# Antibody Fv variants against an NfeD-like C-terminal domain-containing protein

The target is an NfeD-like C-terminal domain-containing protein from Mycobacteriales.

Target sequence: MSDASVIGCVGTLIVATRGADGPGEVILSVRGTREAFLARSDEPLPKGTNVLVVGVRGARTVIVEPWTQMVATELFS

Starting Fv, with heavy (HC) and light (LC) chains each numbered sequentially: VH: QVQLVQSGAEVKKPGASVKVSCKAFGYTFTKYFIHWVRQAPGQGLEWVGWIFPNNGYTNYAQKFQGRVTMTRDTSISTAYMELSRLRSDDTAVYYCARMYPRFPAMDIWGQGTMVTVSS VL: DIQMTQSPSSVSASVGDRVTIACRASESIGTWLNWYQQRPGKAPQLLIYAASNLASGVPSRFSGSGSGTDFTLTINSLQPEDFATYYCQQTLFQPTTFGGGTKLEIK

Here is the predicted structure of the unmutated complex.
């Protein structure tokens, strides 16, 4: 399984991530097919969050960041 | 305050390589993508790729695969873009720009680095 | 890849005029569209994010609208500092893509 091929994919969490306490699960569209991966993130992210794959960790585990549109005041204040 | 400061202009011959630096100030460097975007004289903006400084993973535009390498040194909050096997149509201003995942916009740009490739 | 088409490629206008610039995406990008202003010799600056939100410090004479595939940037009552090139960008899909730019010139 080429783990680097998923970097830059966007997906939706089907199981929440728990930050340091454990992974969730994400559905990614990989070459036109939808596949499930374990997903880890620095902070807990709820089910349904859009995420971007920014890294890989072993077989079938991806590192994700939220891929959402916050308003600037929420981000920079 | 928050800014990105790039290395100075470069003049290169075809076939050489160039490495441009982009130093971040005033924010948590590892939390933001660093994108590289170039602009040939009189032309529009062309995305080269991104690096995520937290883990060093990269995503390159297909056009640059095999010629571009993006790296970072988190101890000095600096990103790098190296472009090899230069040719005259690589002449451009190269910008770095940050992007937060939850705010996917390039809200802070470096001042640009002119790279001139001439024989 | 998502193609972003801007029109017109250039426009001439006078101080005080109202100008509208269009950007079309090759498929729906929701509201994941940014506008950048680039003055001659300078780096681009974020102007509008998420289709319609003004970036910090951007004058209220600028506005953005649209969703899906069709977007507009409107500048009311042009000022001398607004003569620049404007770029749209989609960020929903990887790779991110820019429009070809619209150059706004003094008439």

All structures and binding effects described here are computed, and none has been measured.

## Round 1: LC Thr91Trp

I'd call LC Thr91Trp a predicted loser for binding the target. The backbone hydrogen bond to target Trp67 survives, and the new ring packs on that residue, but HC Phe33 loses its own contact with it. The added bulk may crowd an already occupied site.

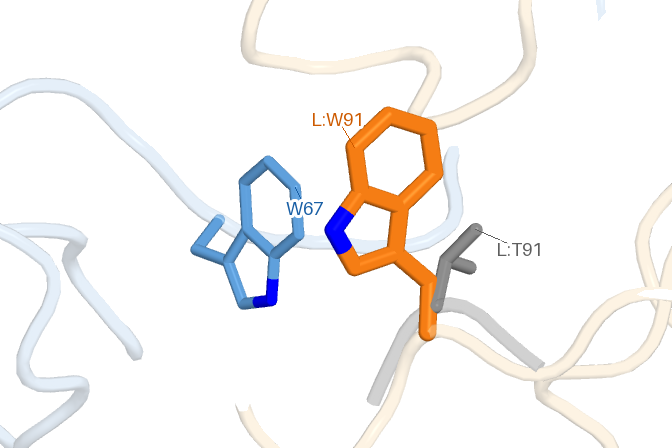
LC Thr91Trp beside target Trp67, with the old side chain gray, the new one orange and the target blue. Dashes in these pictures mark polar contacts in a single prediction; the text counts only contacts that most of the models share.

## Round 2: HC Phe52Leu + LC Thr31Glu

With HC Phe52Leu + LC Thr31Glu, the binder is predicted to rank far below the running best, still the starting design. HC Phe52 packs on target Val54 and Glu65, while LC Thr31 hydrogen-bonds to target Gln69. The variant cannot be placed reliably on the target, and neither mutation can be blamed alone.

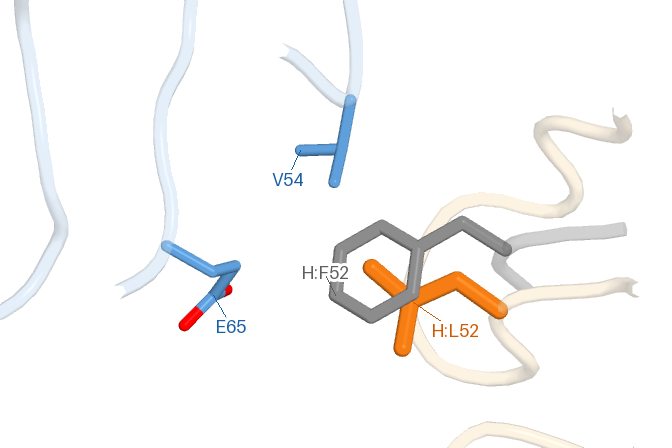
HC Phe52Leu with target Val54 and Glu65.

## Round 3: HC Phe103His

HC Phe103His: a much worse binder, by prediction. In CDR-H3, the phenylalanine rests against target Leu75. The more polar histidine may suit that hydrophobic neighbor poorly, though the modelled complex is too uncertain to show its contacts.

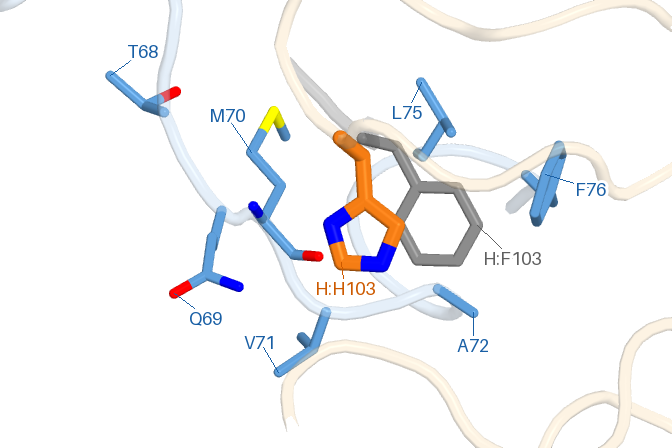
HC Phe103His overlaid on the earlier pose, with target residues including Met70, Ala72 and Leu75.

## Round 4: HC Tyr100Asn

Flag on HC Tyr100Asn: a large predicted affinity loss. This CDR-H3 tyrosine also packs on target Leu75. A short, polar asparagine probably cannot replace the ring's surface, but no dependable binding geometry emerges to confirm that.

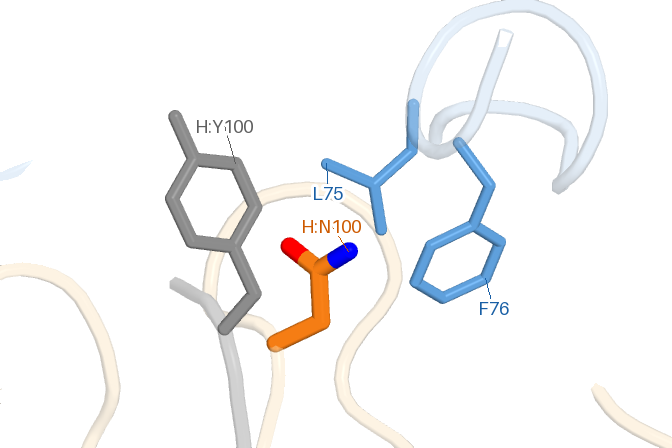
HC Tyr100Asn overlaid on the earlier pose, with target Leu75 and Phe76.

## Round 5: HC Arg102Trp

The HC Arg102Trp variant is set against the running best, and its computed binding is far inferior. The arginine forms a salt bridge with target Glu43, packs on target Pro66 and Met70, and shares a backbone hydrogen bond with that methionine. Tryptophan's placement is unresolved, but it has no charge to sustain the salt bridge.

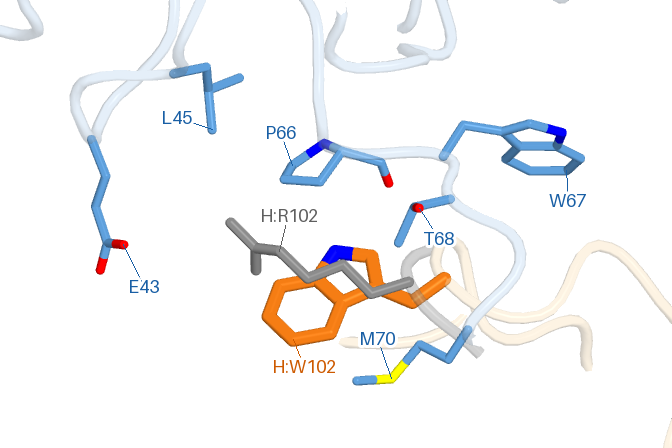
HC Arg102Trp with target residues including Glu43, Pro66 and Met70.

## Round 6: HC Arg102Lys

I'd call HC Arg102Lys a loser by a wide margin in predicted binding. Lysine keeps the positive charge, yet the variant finds no convincing fit. Charge alone seems insufficient: arginine's reach and flat guanidinium group may be needed to engage target Glu43.

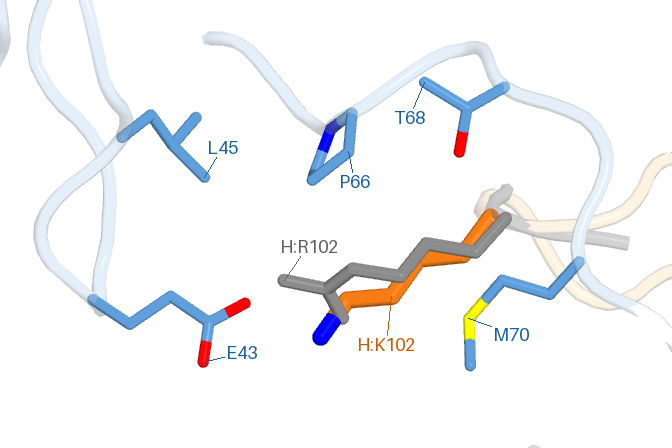
HC Arg102Lys overlaid on the earlier pose, with target Glu43, Pro66 and Met70.

## Round 7: HC Phe33Leu

With HC Phe33Leu, the binder is expected to rank above the running best, and the mutation is carried forward. The CDR-H1 phenylalanine packs on target Leu52, Val54 and Trp67, whereas leucine only grazes them. Reduced contact does not itself explain the gain. Perhaps a smaller hydrophobic side chain lets the surrounding loops settle more comfortably.

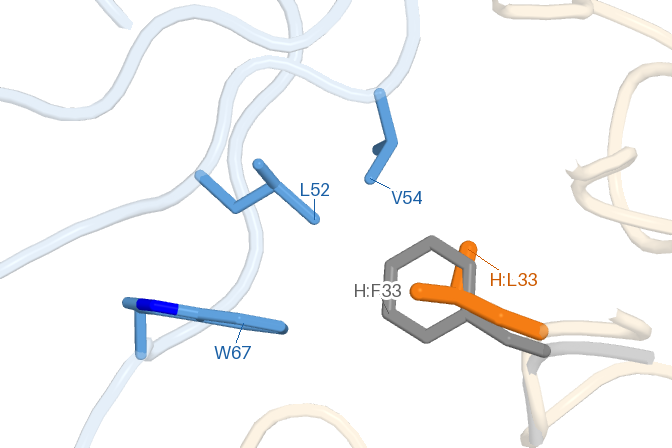
HC Phe33Leu with target Leu52, Val54 and Trp67.

## Round 8: HC Tyr57Phe

HC Tyr57Phe: essentially no change in predicted binding, so the tyrosine stays. Both rings pack on target Ile7, Gly55 and Val56. Removing the hydroxyl costs a hydrogen bond to the target Val56 backbone, while HC Pro104 gains contact with target Thr68. The ring appears to matter more than the hydroxyl.

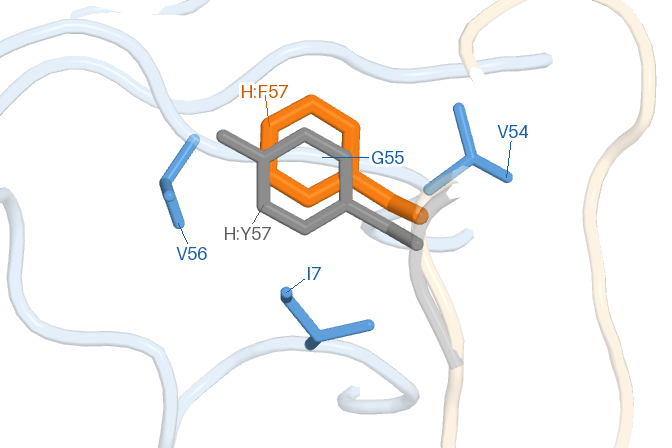
HC Tyr57Phe with target Ile7, Val54, Gly55 and Val56.

## Round 9: HC Thr58Leu

Flag on HC Thr58Leu: a steep drop in computed affinity. Either residue merely brushes target Ile7, and HC Leu33 and HC Trp50 actually gain packing, so the contacts do not account for the loss. Threonine may help maintain the shape of CDR-H2.

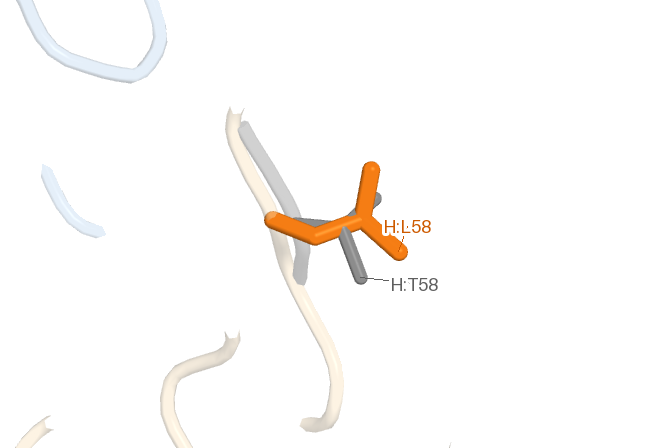
HC Thr58Leu, with no target residue close enough to be drawn.

## Round 10: LC Gln94Tyr

Set against the running best, the LC Gln94Tyr variant shows inferior modelled binding. In CDR-L3, tyrosine packs only on target Gly8, as glutamine does, and HC Asn59 gains a hydrogen bond to the target Ile7 backbone. The larger side chain finds no new partner, but why it does worse is unclear.

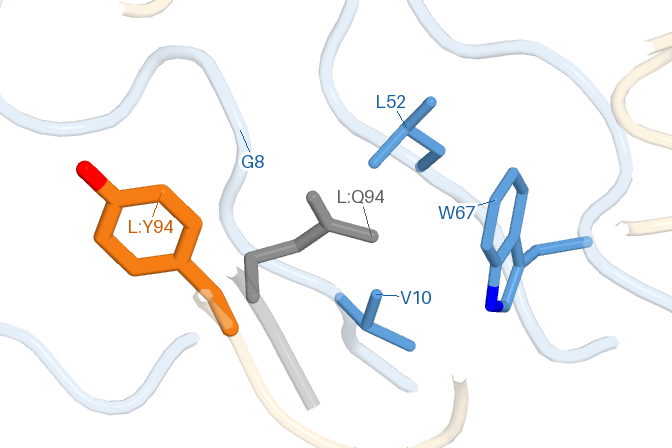
LC Gln94Tyr with target Gly8, Val10, Leu52 and Trp67.

## Round 11: HC Tyr57Pro

I'd call HC Tyr57Pro a loser for predicted binding. Proline touches target Ile7 and Val54 but gives up the packing on target Gly55 and Val56, along with the hydrogen bond. Other contacts shift both ways, with HC Trp50 trading target Val54 for Gly8. Since phenylalanine is tolerated, the missing aromatic ring or proline's backbone constraint is the likelier cause.

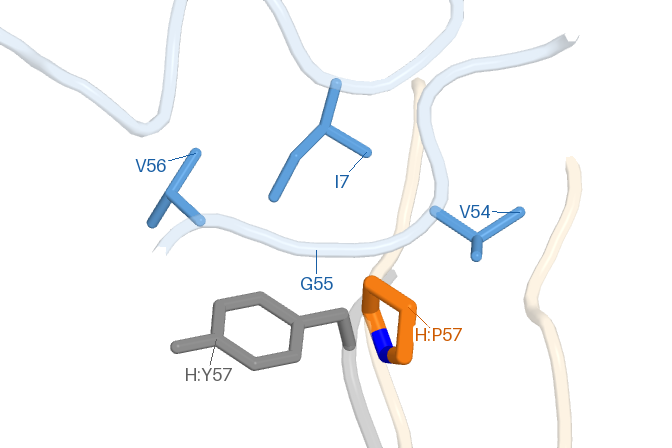
HC Tyr57Pro with target Ile7, Val54, Gly55 and Val56.

## Round 12: HC Arg102Ile

With HC Arg102Ile, predicted binding falls far below that of the running best. There, the arginine has a backbone hydrogen bond to target Thr68 in addition to its contacts with target Glu43, Pro66 and Met70. The variant yields no trustworthy complex, plausibly because a short, branched hydrocarbon offers neither reach nor charge.

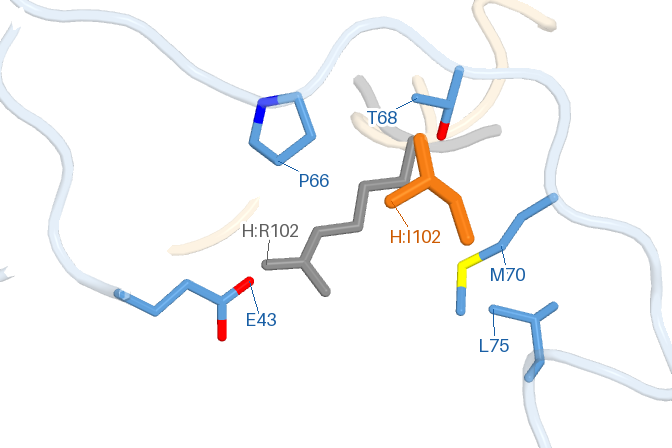
HC Arg102Ile overlaid on the earlier pose, with target Glu43, Pro66, Thr68 and Met70.

## Round 13: LC Trp32Phe

LC Trp32Phe: a worse binder, as modelled. The CDR-L1 tryptophan covers target Trp67, Thr68 and Gln69 and hydrogen-bonds to the last. Phenylalanine loses that bond and the target Thr68 contact, suggesting that both the indole's breadth and its NH group are useful against this loop.

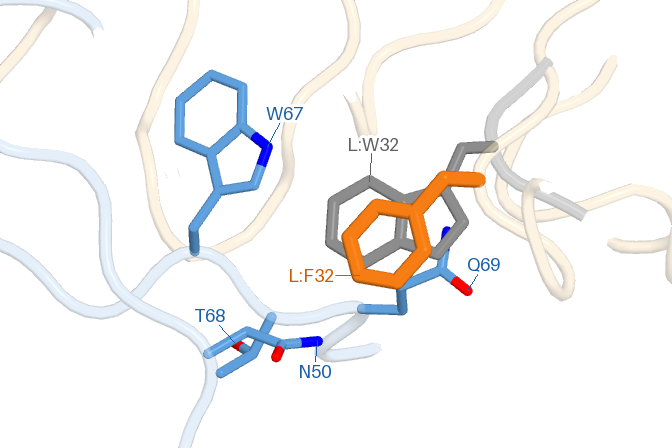
LC Trp32Phe with target Asn50, Trp67, Thr68 and Gln69.

## Round 14: HC Phe52Tyr

Flag on HC Phe52Tyr: a possible no-op for predicted affinity, leaving the running best unchanged. Tyrosine keeps the packing on target Val54 and Glu65 and adds a hydrogen bond to the glutamate. That bond may only repay the cost of stripping water from the two polar groups.

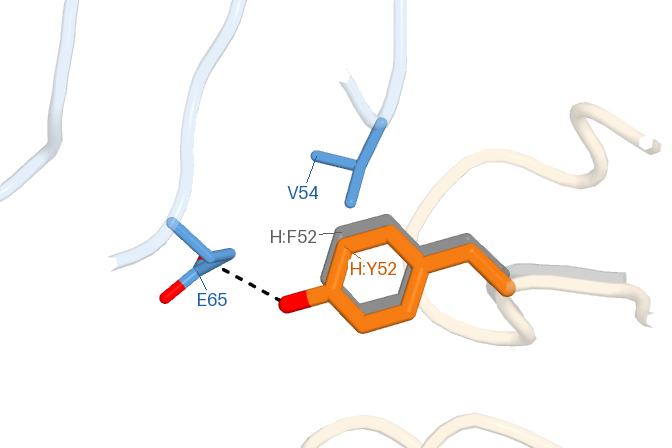
HC Phe52Tyr with target Val54 and Glu65.

## Round 15: HC Phe103Arg + LC Gln94Phe

The HC Phe103Arg + LC Gln94Phe variant is set against the running best, and its predicted binding is superior. Both mutations are carried forward. By now HC Phe103 only skims target Thr68 and Met70, whereas arginine hydrogen-bonds to the target Met70 backbone and packs on target Ala72. LC Phe94 extends glutamine's contact with target Gly8 to the hydrophobic target residues Leu52 and Trp67.

Elsewhere, HC Asn59 and HC Pro101 gain hydrogen bonds to the target backbone, while LC Tyr49 loses its packing on target Val71. This round cannot divide the credit between the two mutations.

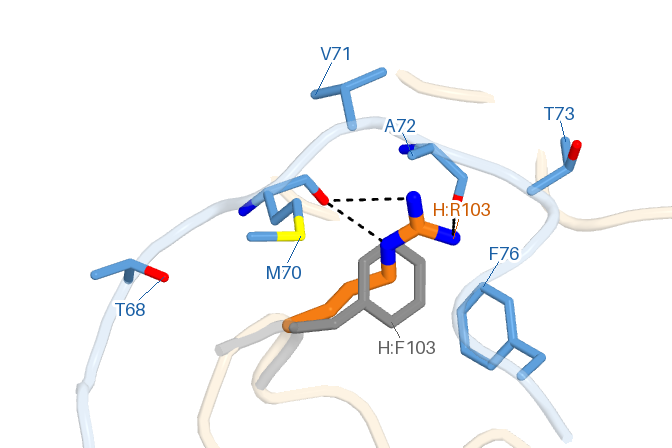
HC Phe103Arg with target residues including Thr68, Met70, Val71 and Ala72.

## Round 16: HC Phe52Trp

I'd call HC Phe52Trp a predicted winner for binding the target, and it joins the running best. The partners remain target Val54 and Glu65. The broader indole presumably covers these strand residues more fully than phenylalanine or tyrosine can.

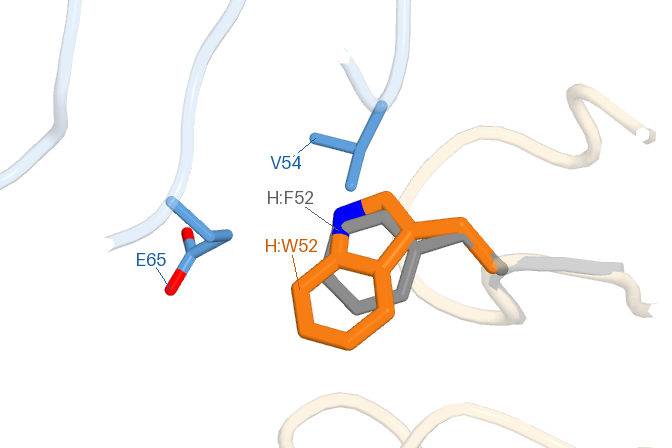
HC Phe52Trp with target Val54 and Glu65.

## Round 17: LC Phe94Leu

With LC Phe94Leu, the binder is expected to rank below the running best. Leucine retains target Gly8 but loses target Leu52 and Trp67, and neighboring LC Phe93 leaves target Val10. This supports a contribution from phenylalanine itself. Aromatic character may not suffice, since tyrosine misses the same two partners in the earlier background of round 10.

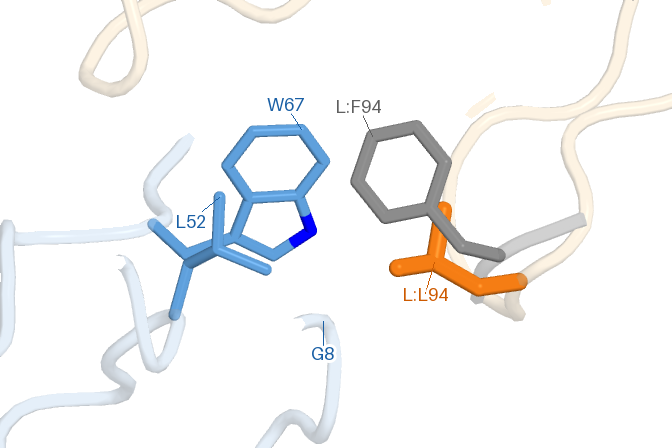
LC Phe94Leu with target Gly8, Leu52 and Trp67.

## Round 18: HC Tyr100Gly + LC Asn53Thr

HC Tyr100Gly + LC Asn53Thr: a worse binder, by computation. HC Tyr100 now packs on target Met70, while glycine makes only faint contact with target Trp67. In CDR-L2, the asparagine's marginal contact with target Val71 disappears. HC Arg102 also loses its backbone hydrogen bond to target Thr68. Removing the ring is a plausible cost, but the two effects cannot be separated.

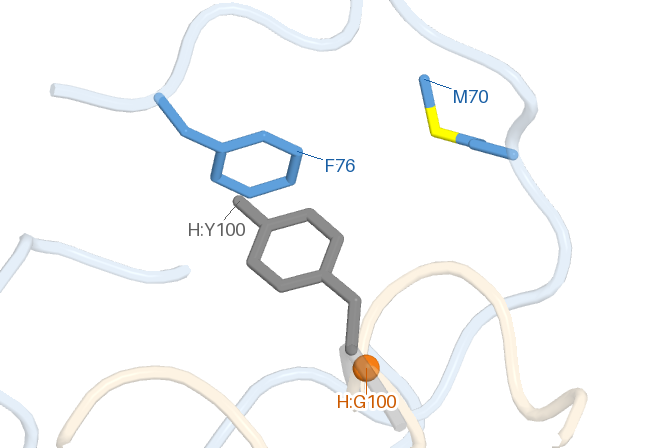
HC Tyr100Gly with target Met70 and Phe76.

## The overall best design

The best design comes from round 16 and carries HC Phe33Leu + HC Phe52Trp + HC Phe103Arg + LC Gln94Phe. It is predicted to bind far better than the start, and its interface is modelled with confidence.

Final sequences: VH: QVQLVQSGAEVKKPGASVKVSCKAFGYTFTKYLIHWVRQAPGQGLEWVGWIWPNNGYTNYAQKFQGRVTMTRDTSISTAYMELSRLRSDDTAVYYCARMYPRRPAMDIWGQGTMVTVSS VL: DIQMTQSPSSVSASVGDRVTIACRASESIGTWLNWYQQRPGKAPQLLIYAASNLASGVPSRFSGSGSGTDFTLTINSLQPEDFATYYCQQTLFFPTTFGGGTKLEIK

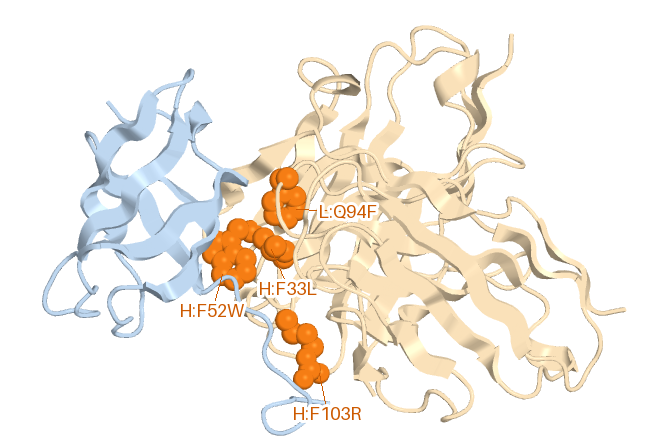
The whole final complex, with the target pale blue, the binder pale orange and side chains that differ from the start as orange spheres.

## What this target wants from a binder

Along the target loop from Trp67 to Ala72, the predictions favor a mix of packing and hydrogen bonds, many involving backbone. HC Arg102 binds this loop while pairing with target Glu43, and none of its three replacements comes close. Tyrosine is preferred at HC 100 and tryptophan at LC 32. Arginine at HC 103, tested only alongside LC Phe94, bonds to the backbone of target Met70 and Val71 in the final model.

On the surface around target Ile7, Leu52 and Val54, the predictions favor well-placed aromatic rings: tryptophan at HC 52, tyrosine or phenylalanine at HC 57, and phenylalanine at LC 94, alongside the unmutated HC Trp50. More bulk is not always preferred, since near target Trp67 leucine outranks phenylalanine at HC 33 and threonine outranks tryptophan at LC 91.

The predictions also argue against asparagine at HC 100, histidine at HC 103, proline at HC 57, and tyrosine or leucine at LC 94. They favor keeping HC Thr58 over leucine, even though it makes almost no contact with the target.